# Side-chain substitutions in a minibinder against a bacterial bAvd-like protein

The target was a bacterial bAvd-like domain-containing protein.

Target sequence: MNIKSSPKLSQIAIKIMSAYTYWSDLTRFIPKMRRYSLGIKIDTSFSDLIELISIAQFSTGERRVDALGRAITKNDVLKFLLYSLQELGGMEMKKFLDLSEKLEEIGQMLYGWKNQAQKQTAQMIK

Starting binder sequence: MSDVVAELKRLLRELNQLMREVDNPEFQHRLRFLRALVLMFLRRIRRRDDDDDDDDSEDDEEDARRLARLVGRQIDWFEDRYNEERQ

All structures and binding outcomes here are computed predictions, and none was tested by experiment.

Design 1. Glu26Trp + Met40His + Asp59Glu reduced predicted binding relative to the starting binder, which remained the baseline. Met40, in the binder's second helix, had rested against target Tyr83, Glu87 and Met93. Histidine hydrogen-bonded to Glu87 but left the other two, and binder Arg44 also lost Met93. Trp26 reached target Ile72 and Thr73, while position 59 still only grazed Lys94. Lost nonpolar contact may have outweighed the gains.

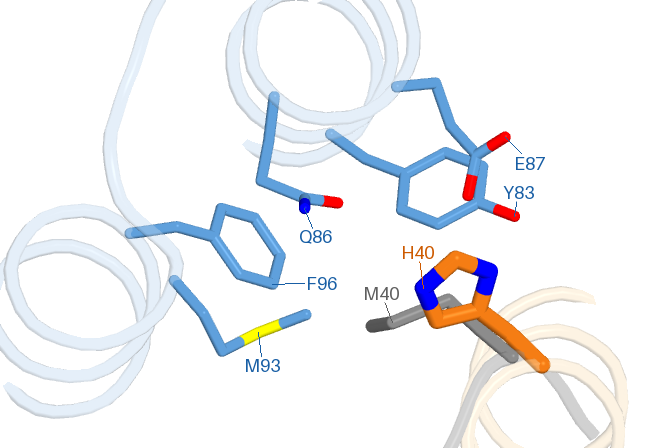
Met40His near target Tyr83, Glu87 and Met93, with the old side chain in gray, the new one in orange and target residues in blue. Here and below, any dashes link polar atoms that lie close in one sampled model; a bond that most other predictions lack is treated as absent in the text.

Design 2. With His29Arg + Met40Gln, predicted binding was essentially unchanged, and neither substitution was kept. Arg29, in the second helix, preserved histidine's contact with target Asp76 and added a salt bridge to it. Gln40 exchanged target Met93 for hydrogen bonds to Gln86 and Glu87. A gain at one position could have hidden a loss at the other.

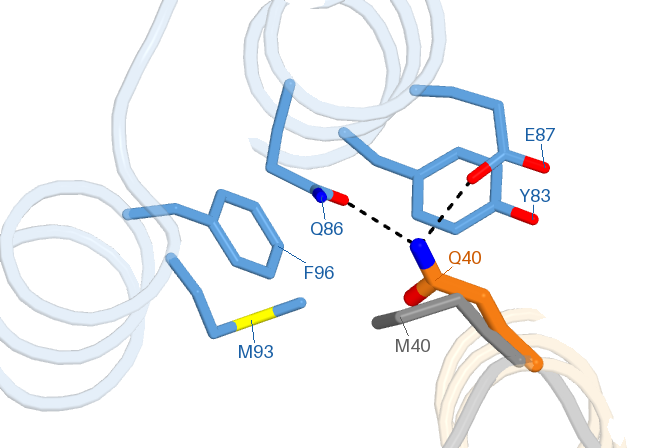
Met40Gln beside target Tyr83, Gln86, Glu87 and Met93.

Design 3. Arg73Val + Arg81Tyr was predicted to be severely damaging and was discarded. In the binder's third helix, Arg73 had lain at the edge of target Glu101 and Arg81 against Tyr111. The variant could not be placed reliably on the target, so its contacts offered no explanation.

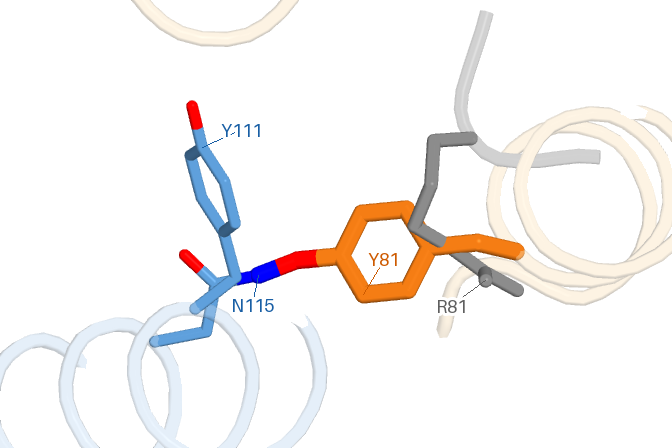
Arg81Tyr with target Tyr111 and Asn115.

Design 4. Arg81Gln alone raised predicted affinity and gave a new baseline. Glutamine lay against target Tyr111, as arginine had. A shorter, neutral side chain apparently suited this site, although the contacts did not reveal why.

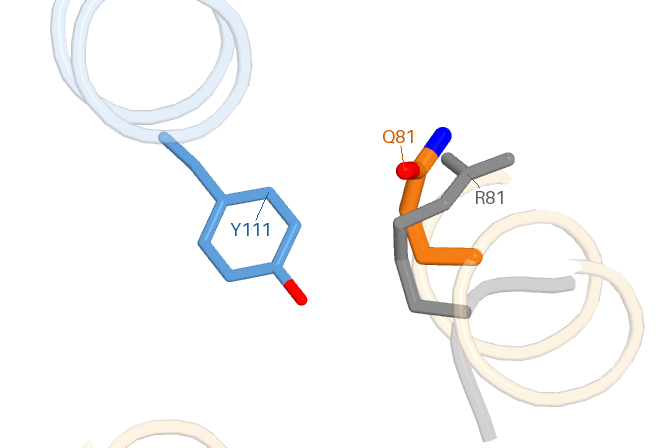
Arg81Gln next to target Tyr111.

Design 5. Predicted affinity fell with Arg30Glu + Met40Arg + Gln81Glu, and the baseline stood. Glu30, in the second helix, formed a salt bridge with target Lys79 but brought a negative charge close to Asp76. Arg40 paired with target Glu87 and hydrogen-bonded to Gln86, at the expense of Met93. Glu81 left target Tyr111 for a hydrogen bond to Asn115. Each new polar interaction thus carried a possible cost.

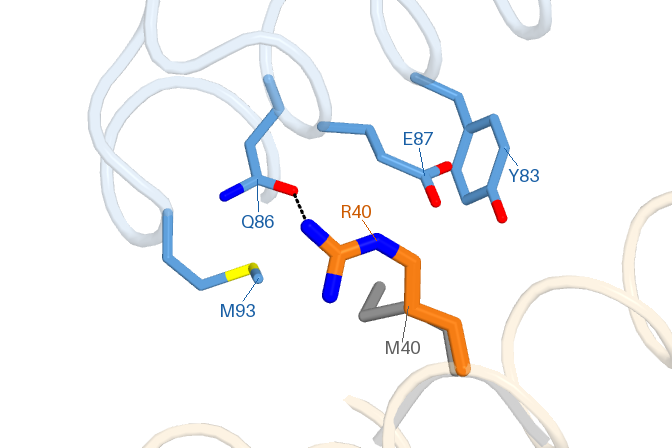
Met40Arg among target Tyr83, Gln86, Glu87 and Met93.

Design 6. Phe41Val + Gln81Glu + Glu85His was predicted to be tolerated, but was not adopted. The smaller Val41 no longer reached target Met93, His85 lacked glutamate's hydrogen bond to Tyr111, and Glu81 stayed against that ring. Elsewhere, binder Glu26 and Gln74 lost polar interactions, while Arg30, Asp59 and Leu67 gained contact with target Tyr111, Lys94 and Leu97, respectively. These shifts may have balanced out.

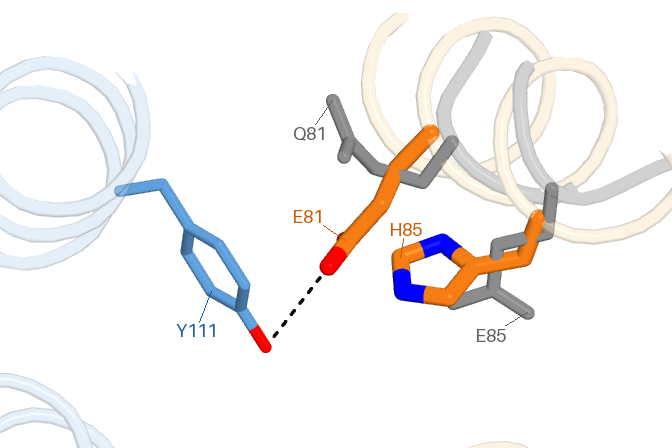
Gln81Glu + Glu85His near target Tyr111, with the old binder superimposed on the new pose.

Design 7. Arg44Leu + Arg66Gln was predicted to destabilize the complex greatly and was rejected. Arg44 had touched target Met93, and Arg66, in the third helix, had lain along Leu97 while forming salt bridges with Asp98 and Glu101. The variant docked differently, with Gln66 against target Ile14 and Leu44 skimming Ser10, Gln57 and Phe58. Removing the positive charge from an acidic patch was a plausible cause, though neither substitution was examined alone.

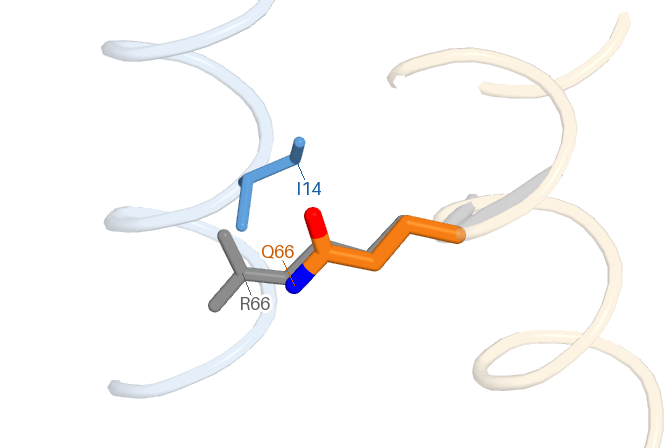
Arg66Gln and target Ile14, with the old binder overlaid on the new pose.

Design 8. His29Arg + Arg47Lys improved predicted binding, and both substitutions entered the baseline. Arg29 again added a salt bridge to target Asp76, a natural partner for a side chain that, unlike histidine, stays reliably charged. Neither residue at position 47 made lasting contact with the target, so Arg29 was the likelier contributor, although its effect was not isolated.

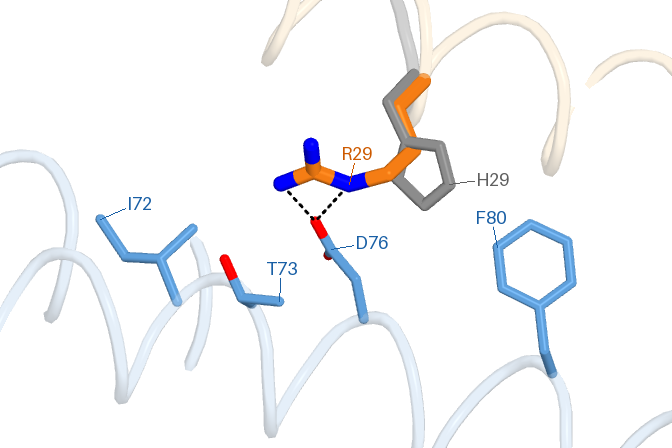
His29Arg with target Ile72, Thr73, Asp76 and Phe80.

Design 9. Leu31Ala + Met40Gln + Asp63Asn lowered predicted affinity sharply and was set aside. Gln40 again traded target Met93 for hydrogen bonds. Asn63, in the third helix, stayed against target Met93 and Leu97 but lost the salt bridge to Lys94. Position 31 made no persistent target contact, so any effect there was probably indirect. Binder Phe27, Arg44 and Arg66 also lost contacts, while Leu70 and Tyr82 gained others.

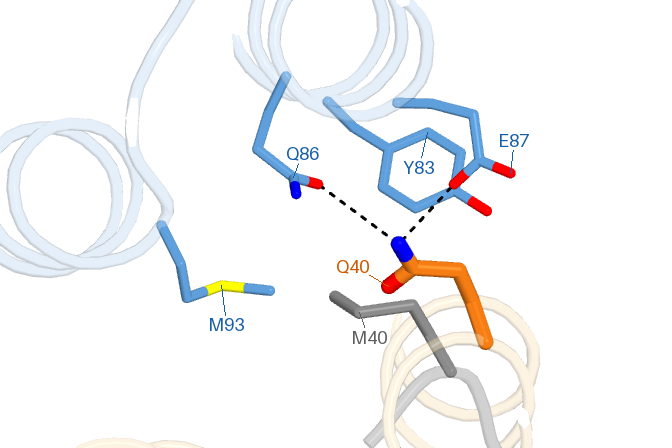
Met40Gln facing target Tyr83, Gln86, Glu87 and Met93.

Design 10. Predicted binding was greatly reduced by Glu26Pro + Phe33Ala + Met40Phe, leaving the baseline in place. No dependable pose emerged. The substitutions removed Glu26's salt bridge to target Lys114, took the Phe33 ring away from Lys79, Phe80 and Tyr83, and put a rigid ring where flexible methionine had met Tyr83 and Met93. Any of these could have contributed.

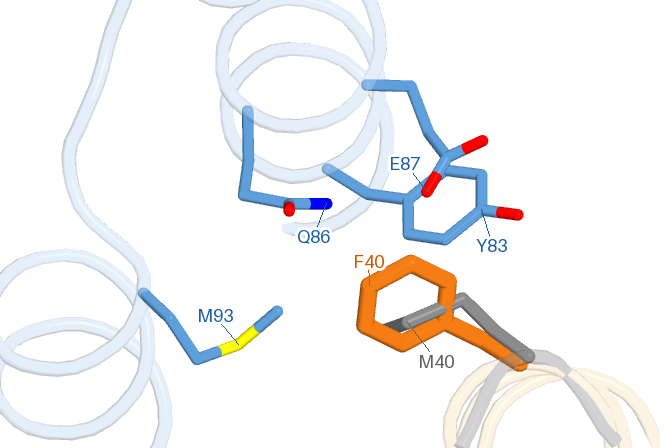
Met40Phe near target Tyr83, Glu87 and Met93, with the variant placed on the earlier design's pose.

Design 11. Met40Gln by itself was predicted to be damaging, so methionine stayed. Glutamine kept target Tyr83 and hydrogen-bonded to Gln86 and Glu87, but lost Met93, as histidine and arginine had. Exposed hydrogen bonds compete with water and probably repaid less than the nonpolar contact they replaced. This supported the idea that Arg29 had offset a loss in design 2.

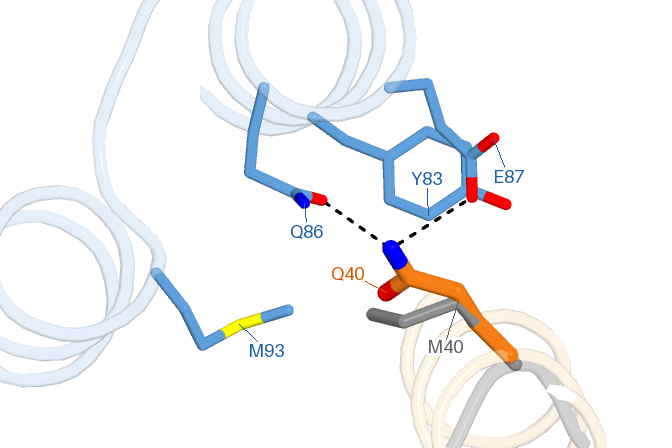
Met40Gln alongside target Tyr83, Gln86, Glu87 and Met93.

Design 12. Phe33Ser + Arg44His + Gln81Glu caused a large fall in predicted affinity and was not retained. His44 and Glu81 preserved the contacts with target Met93 and Tyr111, and binder Arg30 gained a salt bridge to Asp76. The small, polar Ser33, however, lost hold of target Lys79, Phe80 and Tyr83. Uncovering this largely aromatic surface was the likeliest cause, consistent with the design containing Ala33.

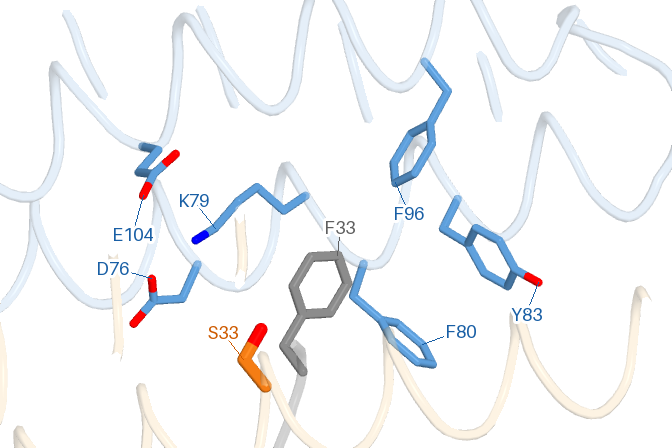
Phe33Ser opposite target Lys79, Phe80, Tyr83 and Phe96.

Design 13. The single substitution Trp77Phe was predicted to destabilize the complex, and tryptophan was kept. The smaller ring, in the third helix, still met target Gln108 and Tyr111. However, binder Phe27 lost Tyr111 and Glu26 lost Ile72 and Lys114, while Arg43, Asp59 and Leu67 gained contacts toward the other end of the interface. The broad indole may have helped keep the Tyr111 end seated.

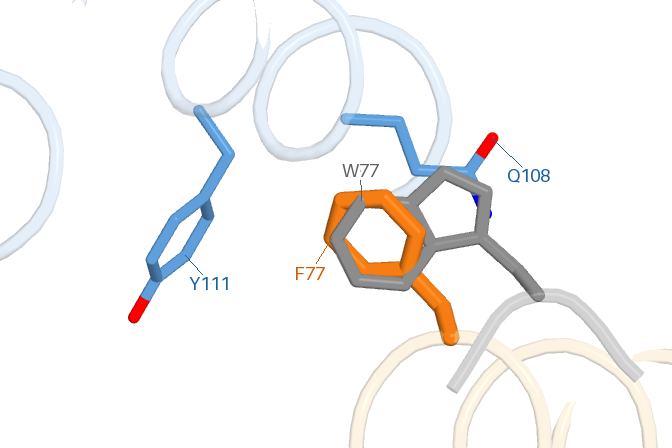
Trp77Phe against target Gln108 and Tyr111.

Design 14. Asp63Asn alone left predicted binding about the same, and the baseline did not change. The similarly shaped amide kept target Met93 and Leu97 while giving up the salt bridge to Lys94. That charge pair therefore seemed dispensable, and its loss was unlikely to explain design 9 by itself.

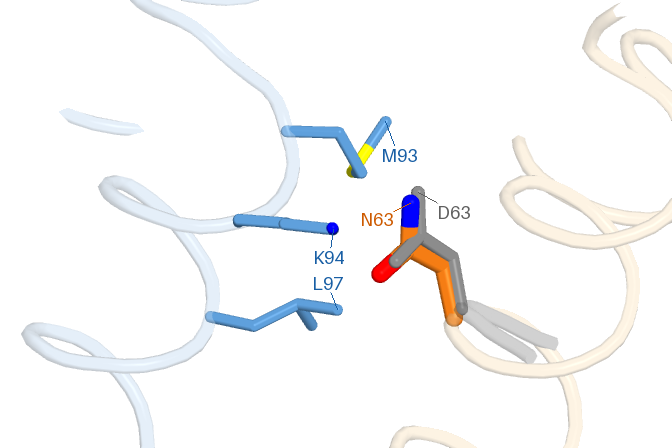
Asp63Asn with target Met93, Lys94 and Leu97.

Design 15. Arg29Lys + Phe41Ile + Gln74His was predicted to be highly damaging and was dropped. In the baseline, Arg29 had paired with target Asp76, Phe41 had touched Met93, and Gln74, in the third helix, had lain against Glu104 and hydrogen-bonded to Gln108. The variant's placement was too uncertain to show which change mattered.

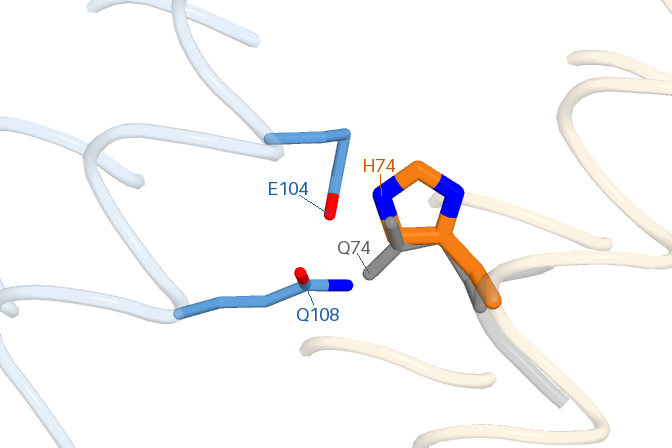
Gln74His near target Glu104 and Gln108.

Design 16. Asp63His was predicted to be tolerated, with no clear gain, and was not carried forward. Like asparagine, histidine remained against target Met93 and Leu97 without a salt bridge to Lys94. The position appeared to accept different polar side chains, charged or not.

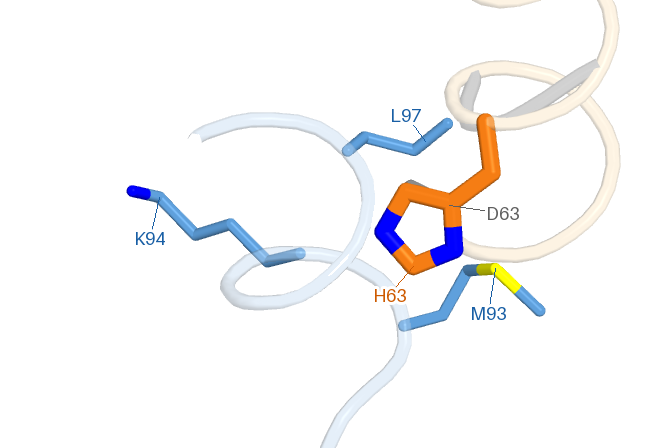
Asp63His beside target Met93, Lys94 and Leu97.

Design 17. Arg30Lys + Phe41Leu + Asp59Gln reduced predicted binding, so the baseline held. Arg30 had touched target Asp76 and Gly107, close to the like charge of Lys79, whereas Lys30 kept only Asp76, through a salt bridge. Leu41 lost target Met93, and Gln59 drew away from Lys94. Binder Gln74 lost its hydrogen bond to Gln108, while Leu70 gained Ser100 and Arg73 paired with Glu104. Similar losses at positions 41 and 74 had been tolerated in design 6, leaving the cause unclear.

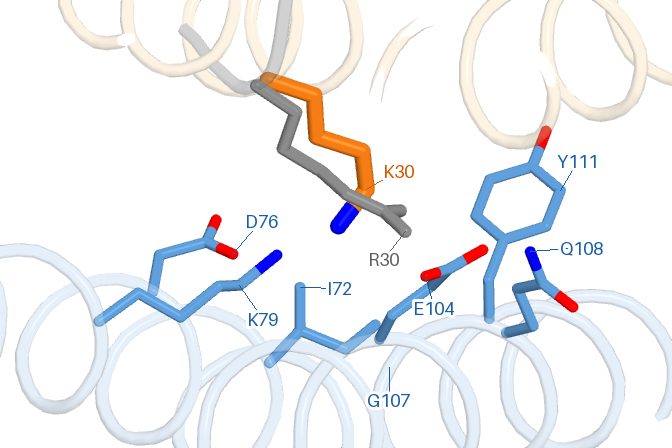
Arg30Lys among target Asp76, Lys79, Glu104 and Gly107.

Design 18. Arg30Pro + Arg32Ala + Asp63Asn was predicted to be advantageous and became the baseline. Pro30 only brushed target Asp76 and Lys79, removing a positive charge from beside that lysine. Ala32 lightly touched target Phe80, and Asn63 kept Met93 and Leu97. Binder Phe33 shifted from Tyr83 to Phe96, Arg43 paired with Glu87, and Gln74 gained a hydrogen bond to Glu104. Since Asn63 alone had been neutral, the benefit probably involved position 30 or 32, perhaps through less repulsion and a reseated second helix.

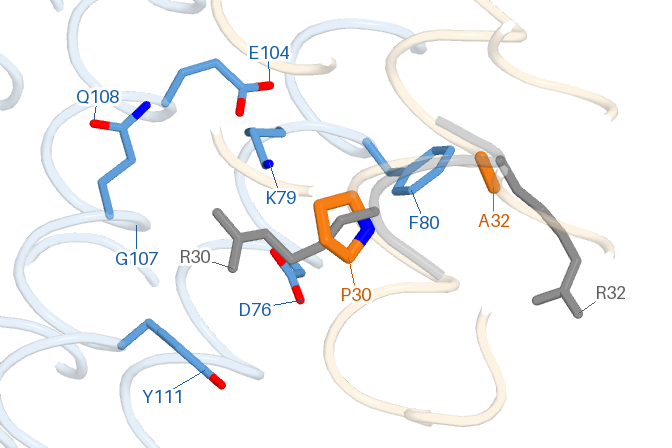
Arg30Pro + Arg32Ala with target Asp76, Lys79 and Phe80.

Design 18 was the best overall, with a confidently modelled interface and predicted binding far better than at the start. It carried His29Arg + Arg30Pro + Arg32Ala + Arg47Lys + Asp63Asn + Arg81Gln.

Final binder sequence: MSDVVAELKRLLRELNQLMREVDNPEFQRPLAFLRALVLMFLRRIRKRDDDDDDDDSEDDEENARRLARLVGRQIDWFEDQYNEERQ

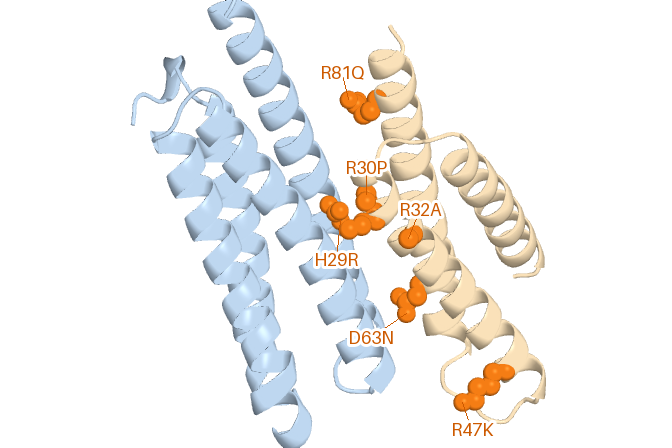
The final complex, with the target in pale blue, the binder in pale orange and the side chains that differ from the start as orange spheres.

The predictions favored a binder whose second helix covered target Phe80, Tyr83, Met93 and Phe96 with large nonpolar side chains, notably Phe33, Leu37 and Met40. At the Tyr111 end, they favored tryptophan over phenylalanine at binder position 77 and glutamine over arginine at 81. These preferences, and methionine over glutamine at 40, had the firmest support because they came from single substitutions.

The favored design also matched the target's acidic residues with arginines: Arg29 at Asp76, Arg43 at Glu87, and Arg66 at Asp98 and Glu101. Binder Gln74 hydrogen-bonded to target Glu104 and Gln108. Position 63 accepted aspartate, asparagine or histidine, and the best design had compact, uncharged residues at 30 and 32.

The predictions disfavored trading Met40's nonpolar contact for polar bonds, or shrinking Trp77. Designs that shrank Phe33 or neutralized Arg66 also fared much worse, though always with other substitutions present. New hydrogen bonds and salt bridges appeared most useful when they left the nonpolar contacts intact.